Fitting a minibinder to corrinoid adenosyltransferase

The surface this binder covers on corrinoid adenosyltransferase has three main parts: a pocket lined with charged and nonpolar side chains, a neighboring loop that carries a phenylalanine, and a short aromatic helix that runs into a charged loop. The binder has 65 residues, arranged in four helices and a short tail.

The target sequence: MALRKGLVHLYTGNGKGKTSAALGLCLRAVGRGLKCCFIQFVKGAPTGELFAAKELPNFEFFQTGRPGYDFKPTPADKTYAERGLKLAAEKAREADLLVLDEVVVAVHLKLLPEEAVVEFVKGKPEKLELVLTGRYATGRLIEVADYVTYFQLIKHPFYKGERAREGVDF

The starting binder: MSKLEKIKKFLEKLLEEMKEVIGEEEYKKAKKQIVDEGLEKYPEKMAEMSLEEIKRNVIQIYIFD

Backbone model:
């Protein structure tokens, strides 16, 4: 099955759920026979979805960042992000649904030029469904998207001393 | 220095370093939520985490998903 026309989703905001929503969209698409590619920028630590991807047909998962990334970019981090966007361009020709997870943060951290991501969105194959995730979305990224969802943080268990939990938070 | 004083100083330094990335408004909110309320109200639970776990959680909350 292939889409007649693909649209652009932007999941942004300061709340938890952006990556999970993108994964949920991939699950729906795979269940309908679509080919999904999920490319995670900046981060590279093992997560539950990395392991699950090995069991799902028509689902590819790539991490282009590094496991020890925190928030201070190195020159290598720019190279990893650039390779991630190049991989995205290659996979855009094959996938029905492509997720660029944390790519918006990569722009915010100056690991990718905003213009490069905007041009990628505008130049995408017509039938490709594209999802961009990450906080600190720019006005230009909002402008080129068709769906824009803001995930707003209202409460978080860490503020009460709860630690992140394997399987749920990573 | 006590374990809680170490955690507080670590958080204050971490959040100050993060200000350039998250901005002044988010910094003020984070300091209030984590240091002034969270650590103050739940010191024993915060102390159960290593400094690295605390850092990872803070970065995930304010920079990533």
């Amino acid at each position: 099955m292939a889409l007649r026309k693909g649209l652009v989703h932007l999941y942004t905001g300061n709340g938890k759920g952006k990556t999970s929503a993108a994964l949920g969209l991939c699950l729906r698409a795979v269940g309908r026979g679509l080919k999904c590619c999920f490319i995670q920028f900046v981060k590279g630590a093992p997560t539950g979805e990395l392991f699950a991807a090995k069991e799902l047909p028509n689902f590819e998962f790539f991490q282009t960042g590094r496991p020890g990334y925190d928030f201070k970019p190195t020159p290598a981090d720019k190279t990893y992000a650039e390779r991630g966007l190049k991989l995205a361009a290659e996979k855009a020709r094959e996938a029905d649904l492509l997720v660029l997870d944390e790519v918006v943060v990569a722009v915010h951290l100056k690991l990718l030029p905003e213009e490069a991501v905007v041009e990628f969105v505008k130049g995408k194959p017509e039938k490709l469904e594209l999802v961009l995730t990450g906080r600190y979305a720019t006005g230009r990224l909002i402008e080129v998207a068709d769906y824009v969802t803001y995930f707003q943080l209202i409460k978080h268990p860490f503020y009460k001393g709860e630690r992140a939990r394997e399987g749920v938070d990573f | 220095m006590s374990k809680l004083e170490k955690i507080k100083k670590f958080l204050e330094k971490l959040l100050e370093e993060m200000k350039e990335v998250i901005g002044e408004e988010e910094y003020k909110k984070a300091k209030k939520q984590i240091v002034d309320e969270g650590l103050e109200k739940y010191p024993e639970k915060m102390a159960e985490m290593s400094l690295e776990e605390i850092k990872r959680n803070v970065i995930q909350i304010y920079i990533f998903d």

A model's assessment of the interface stands in for experiment here, so every structure and outcome is computed, not measured. Each round edits the current lead, the best design so far, and is compared with it.

What does I61K + D65F do to the binder's last helix and tail? Computed binding goes down. The binder's Asp65 forms a salt bridge with the target's Lys18 and hydrogen bonds along its Gly17 to Thr19 stretch. Phenylalanine keeps a backbone bond to Lys18 but cannot pair with its charge. Meanwhile, the new Lys61 puts a positive charge near the target's Arg135. Either edit could be responsible.

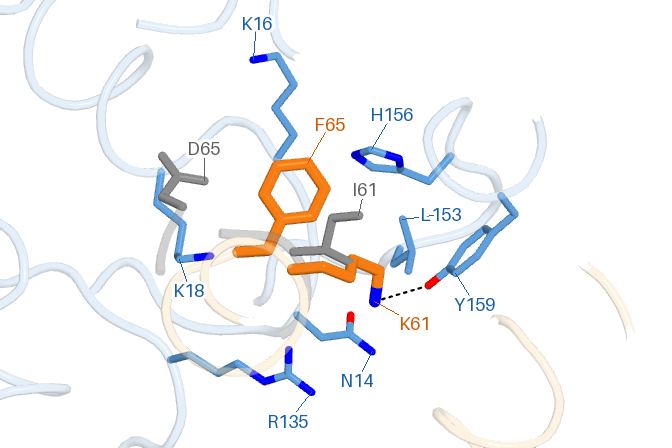
I61K + D65F, with old side chains in gray, new ones in orange and target residues, including Lys18 and Arg135, in blue. The close-ups each come from a single predicted structure, whose polar contacts are dashed; the text goes by what most predictions agree on, which may be fewer bonds.

Does K55Y, in the fourth helix, make a difference? Computed binding stays about level. The binder's Lys55 has a salt bridge with the target's Asp70, whereas tyrosine hydrogen bonds to that aspartate and leans against Phe71. The two arrangements seem to be a fair trade, and the lead keeps its lysine.

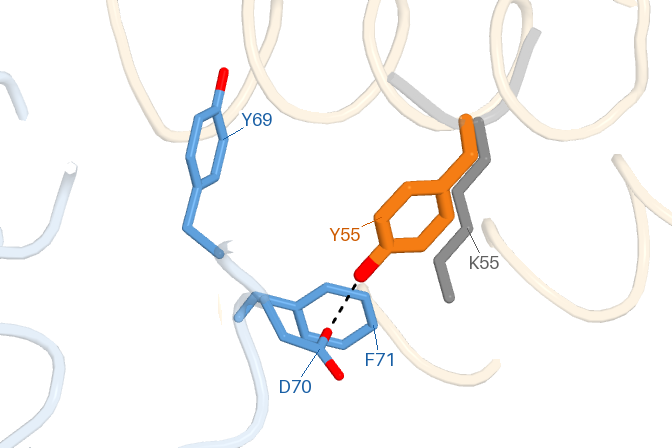
K55Y beside the target's Tyr69, Asp70 and Phe71.

How about I22T + I34F, in the first two helices? The pair is expected to hurt. Binder residue 22 only grazes the target's Tyr136 either way, and residue 34 still meets Phe158 and Tyr159. These contacts explain little, although the binder's Gln60 and Asp65 lose hydrogen bonds to the target, perhaps through a shift in fit.

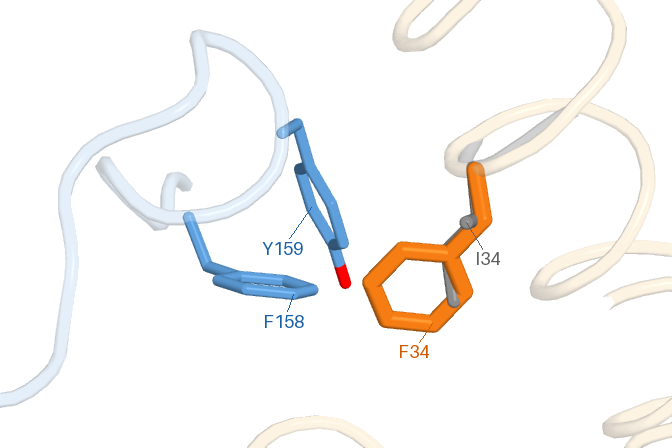
I34F with the target's Phe158 and Tyr159.

What happens with M49F + F64L? Predicted affinity hardly moves, so neither edit is kept. In the loop after the third helix, Phe49 retains methionine's contacts with the target's Phe158, Gly161 and Arg163 and adds Glu162. In the tail, Leu64 still meets the target's Val42, Tyr69, Glu102 and Val105 but lets go of Lys43 and Arg135. The edits may each matter little, or they may cancel.

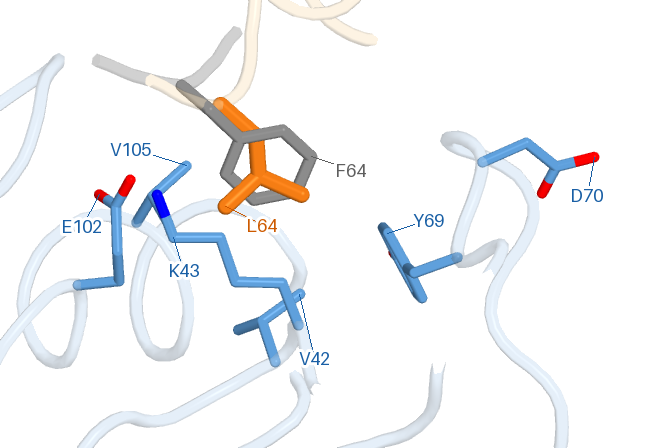
F64L among the target's Val42, Lys43, Tyr69, Glu102 and Val105.

Where does E17Q + R56K leave the design? It is expected to be a weaker binder. Glutamine at binder position 17 stays against the target's Phe71 but lacks the charge for glutamate's salt bridge with Lys72. Neither arginine nor lysine at 56 has a steady partner here, making the lost bridge the likelier cause, though it is not tested alone.

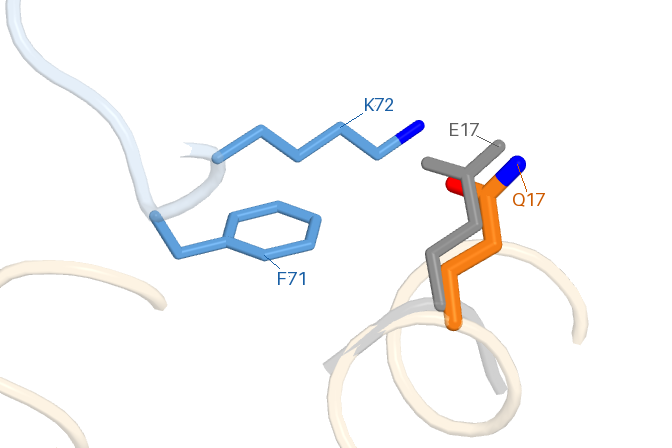
E17Q next to the target's Phe71 and Lys72.

What comes of I22Y + Y42V? Computed binding falls sharply, and the model cannot place the binder with confidence. In the lead, Ile22 just brushes the target's Tyr136, while Tyr42, in the loop after the second helix, rests on Lys160. Added bulk at one site or lost bulk at the other might upset the fold or the fit, but there are no reliable new contacts to say which.

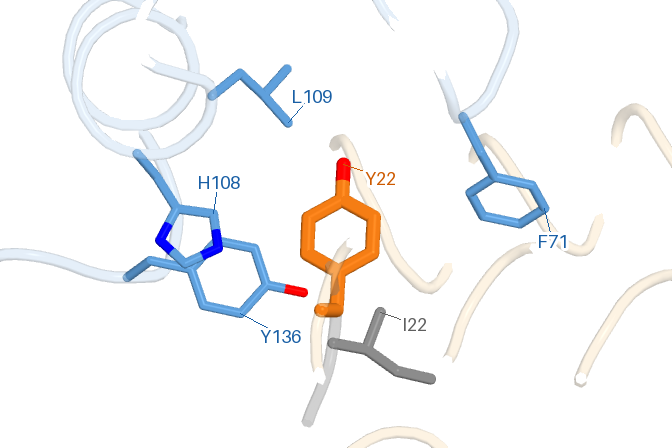
I22Y with the target's Phe71, His108, Leu109 and Tyr136.

And L14W + Y62I? This pair is expected to reduce affinity greatly, and the binder's placement is again uncertain. The binder's Leu14 touches the target's Phe71, while its Tyr62 lies against Tyr159 and hydrogen bonds to it. Isoleucine has neither ring nor hydroxyl, and tryptophan may crowd the first helix, but both explanations are guesses.

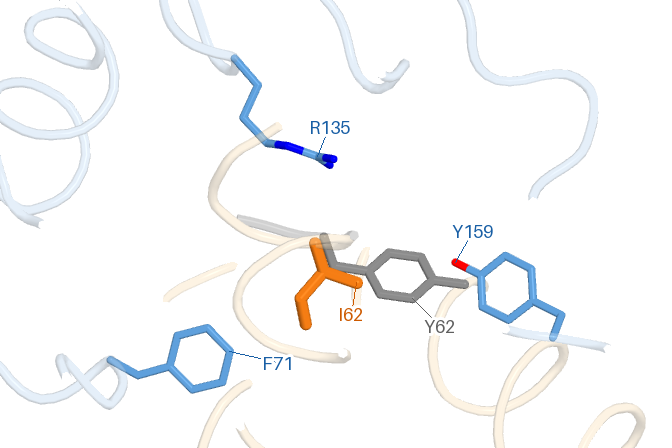
Y62I with the target's Phe71, Arg135 and Tyr159.

What does M49W do on its own? It is expected to hurt. Tryptophan reaches the same target residues as phenylalanine did and adds a hydrogen bond to the Gly161 backbone. Nearby, however, the binder's Met46 loses Gly161, and its Asn57 and Gln60 lose bonds to the target's backbone. The big ring may displace its neighbors, but similar losses occur in neutral rounds, so the cause is unclear.

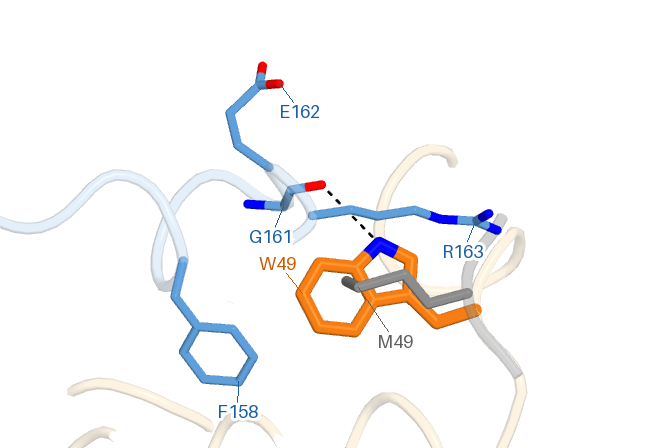
M49W against the target's Phe158, Gly161, Glu162 and Arg163.

Does I63M, at the end of the fourth helix, change things? Computed binding is essentially the same. Methionine keeps the contact with the target's Phe71 and extends to Leu109, while a backbone bond to Arg135 disappears. Either nonpolar side chain appears to serve, and the starting design remains the current lead.

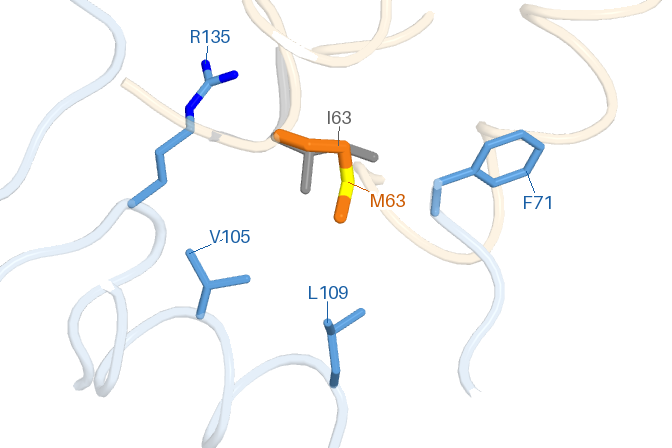
I63M near the target's Phe71, Val105, Leu109 and Arg135.

What is the effect of V21I + M49Q? Computed binding goes up, and both edits enter the current lead. In the first helix, Ile21 keeps valine's contact with the target's Leu109 and its backbone bond to His108, and with an extra carbon it also reaches Phe71. Gln49 gives up Phe158 but hydrogen bonds to the Gly161 backbone and stays beside Arg163. Fuller nonpolar packing and a slim polar side chain by a charged loop are both plausible gains, and this round cannot separate them.

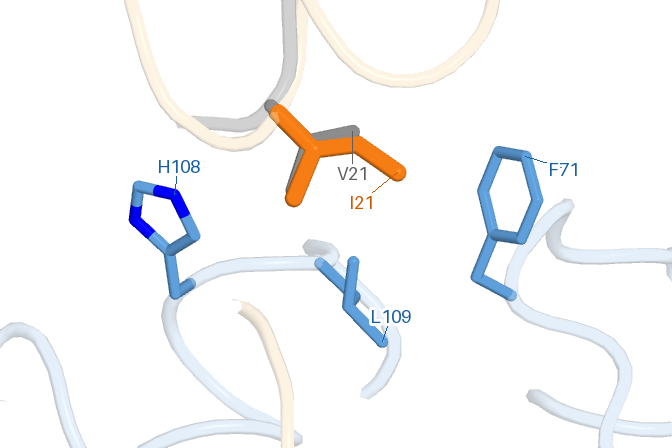
V21I with the target's Phe71, His108 and Leu109.

How does E48S + I61L fare? It is expected to enhance affinity, and both edits carry forward. At the end of the third helix, Ser48 preserves glutamate's backbone bond to the target's Arg163. Leu61 trades Phe158 for Leu153 while staying against His156 and Tyr159. Leucine's branching may fit this nonpolar patch better, and it generally suits helices, but serine could share the credit.

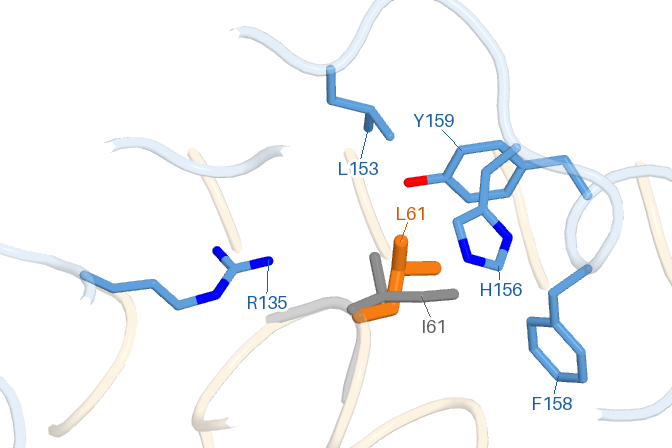
I61L among the target's Arg135, Leu153, His156, Phe158 and Tyr159.

What about S48Q + D65Y? The result is expected to be a weaker binder. Gln48 makes only glancing contact with the target's Arg163, losing the backbone bond. Tyr65 lies against the target's Gly15, Lys16 and His156 but forfeits the salt bridge to Lys18. Both aromatic replacements for Asp65 thus appear in weaker designs, which suggests the charge matters, though each comes with another edit.

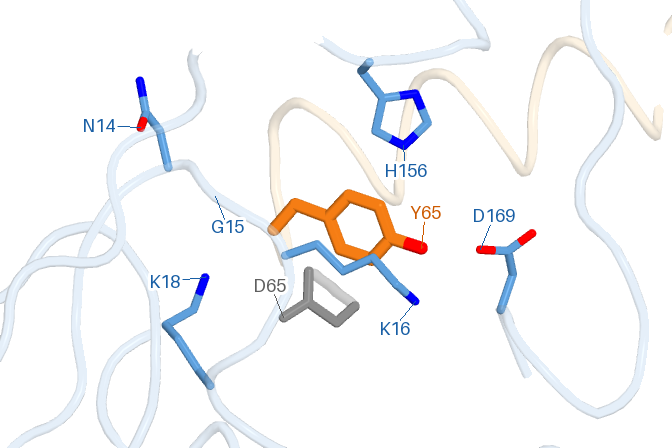
D65Y near the target's Gly15, Lys16, Lys18 and His156, with the old binder overlaid on the new pose.

What does Y42T do by itself? Computed binding goes down. Threonine still touches the target's Lys160, and some hydrogen bonds even appear elsewhere, so the contacts give no clear explanation. Tyrosine's broad ring may cover the lysine better or steady the binder's loop, an idea that also fits the earlier result with valine here.

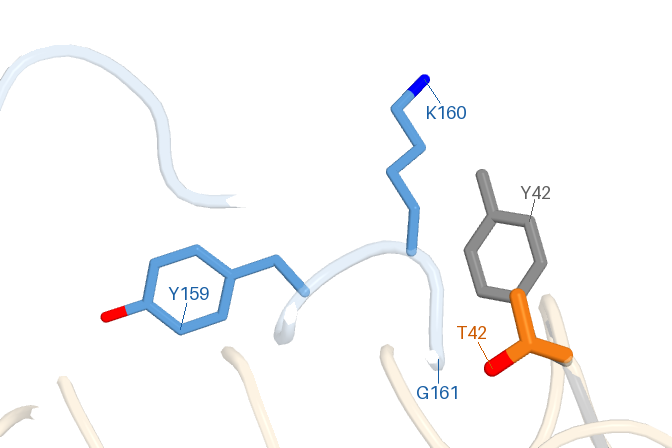
Y42T beside the target's Tyr159, Lys160 and Gly161.

How does the second helix respond to G38L? The edit is expected to help, and it joins the current lead. Glycine has no side chain and scarcely reaches the target's Tyr159, whereas leucine meets Phe158, Tyr159 and Lys160. This edit comes alone, so the gain is its own. Leucine probably fills an empty space against the aromatic helix, and it may also steady the binder's helix.

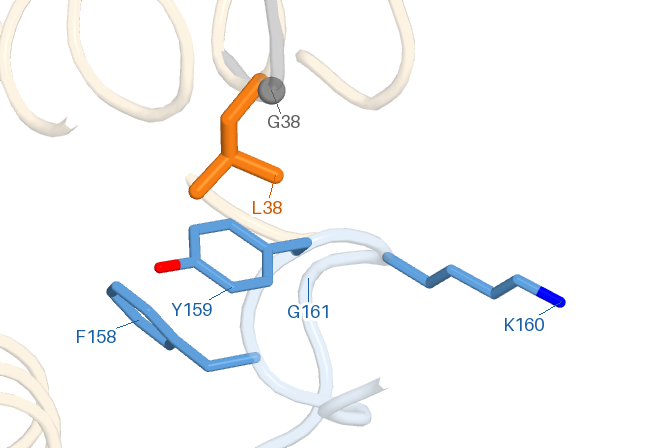
G38L against the target's Phe158, Tyr159, Lys160 and Gly161.

Does N57Q, in the fourth helix, shift the prediction? It leaves computed binding about where it was. The longer glutamine keeps asparagine's contacts with the target's Phe158, Glu162 and Ala164, and adds a touch on Arg163 and a hydrogen bond to the Ala164 backbone. More contacts need not mean a better prediction, and Asn57 stays.

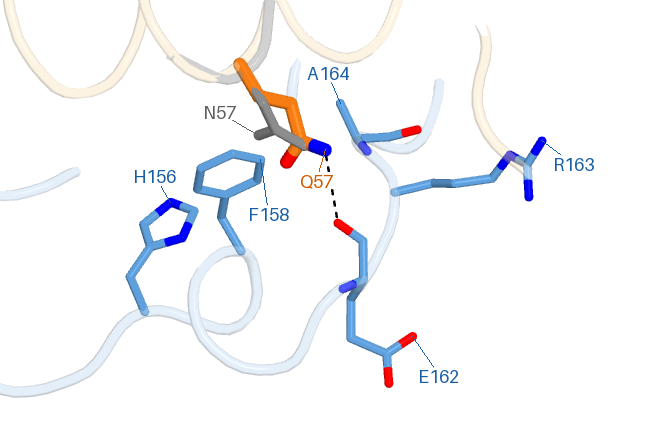
N57Q with the target's Phe158, Glu162, Arg163 and Ala164.

What follows from L38W? Computed binding drops steeply. Tryptophan touches all of leucine's partners, reaches the target's Gly161 and hydrogen bonds to the Phe158 backbone, but the binder's Met46 loses its contact with Phe158. The space that takes a leucine may be too tight for a double ring, which could push the surrounding helices out of place.

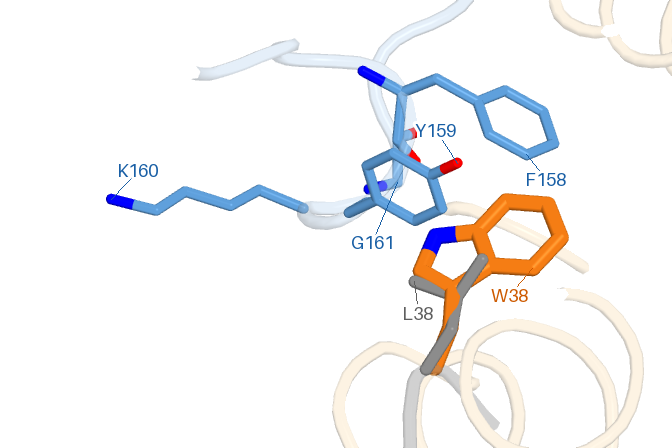
L38W with the target's Phe158, Tyr159, Lys160 and Gly161.

How does K45M + R56Q turn out? It is expected to be a much weaker binder. In the third helix, Met45 still touches the target's Gly161 but cannot form lysine's salt bridge with Glu162. Arg56 rests on the target's Phe170 in the current lead, while glutamine finds no lasting partner. The binder's Leu38, Met46 and Ser48 also lose contacts, suggesting a wider loosening that neither edit can be blamed for alone.

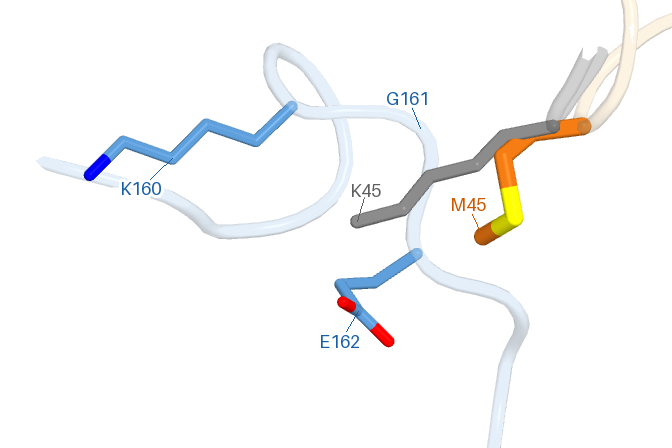
K45M beside the target's Lys160, Gly161 and Glu162.

The best design overall carries V21I + G38L + E48S + M49Q + I61L. It is expected to be a far stronger binder than the start, and its interface is modelled with confidence.

Its sequence: MSKLEKIKKFLEKLLEEMKEIIGEEEYKKAKKQIVDELLEKYPEKMASQSLEEIKRNVIQLYIFD

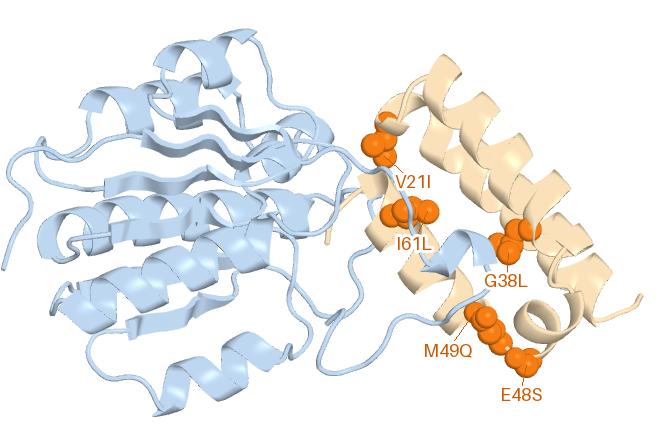
The final complex, with the target in pale blue, the binder in pale orange and side chains that differ from the start as orange spheres.

What does this target want from a binder? The predictions favor medium-sized nonpolar side chains around its Leu153 to Lys160 stretch, supplied by the binder's Ile34, Leu38, Met46, Val58 and Leu61. Leucine at 38 has the clearest support. They also favor keeping tyrosine at 42 against the target's Lys160 and, less certainly, at 62 beside Tyr159. The target's Phe71 takes nonpolar cover from binder positions 14, 18, 21, 59 and 63, while Phe64, or perhaps leucine, fills the pocket by the target's Val42 and Val105.

Around those patches, the favored designs match charges: the binder's Glu17 with the target's Lys72, Lys45 with Glu162, Glu53 with Arg163, and Asp65 with Lys18. They keep Arg56 against Phe170 and offer polar Ser48 and Gln49 to the target's Gly161 to Arg163 loop, though much of this evidence comes from paired edits. The predictions argue against tryptophan at 38 or 49 and a small branched residue at 42, and more tentatively against lysine at 61 or removing the charge at 17, 45 or 65.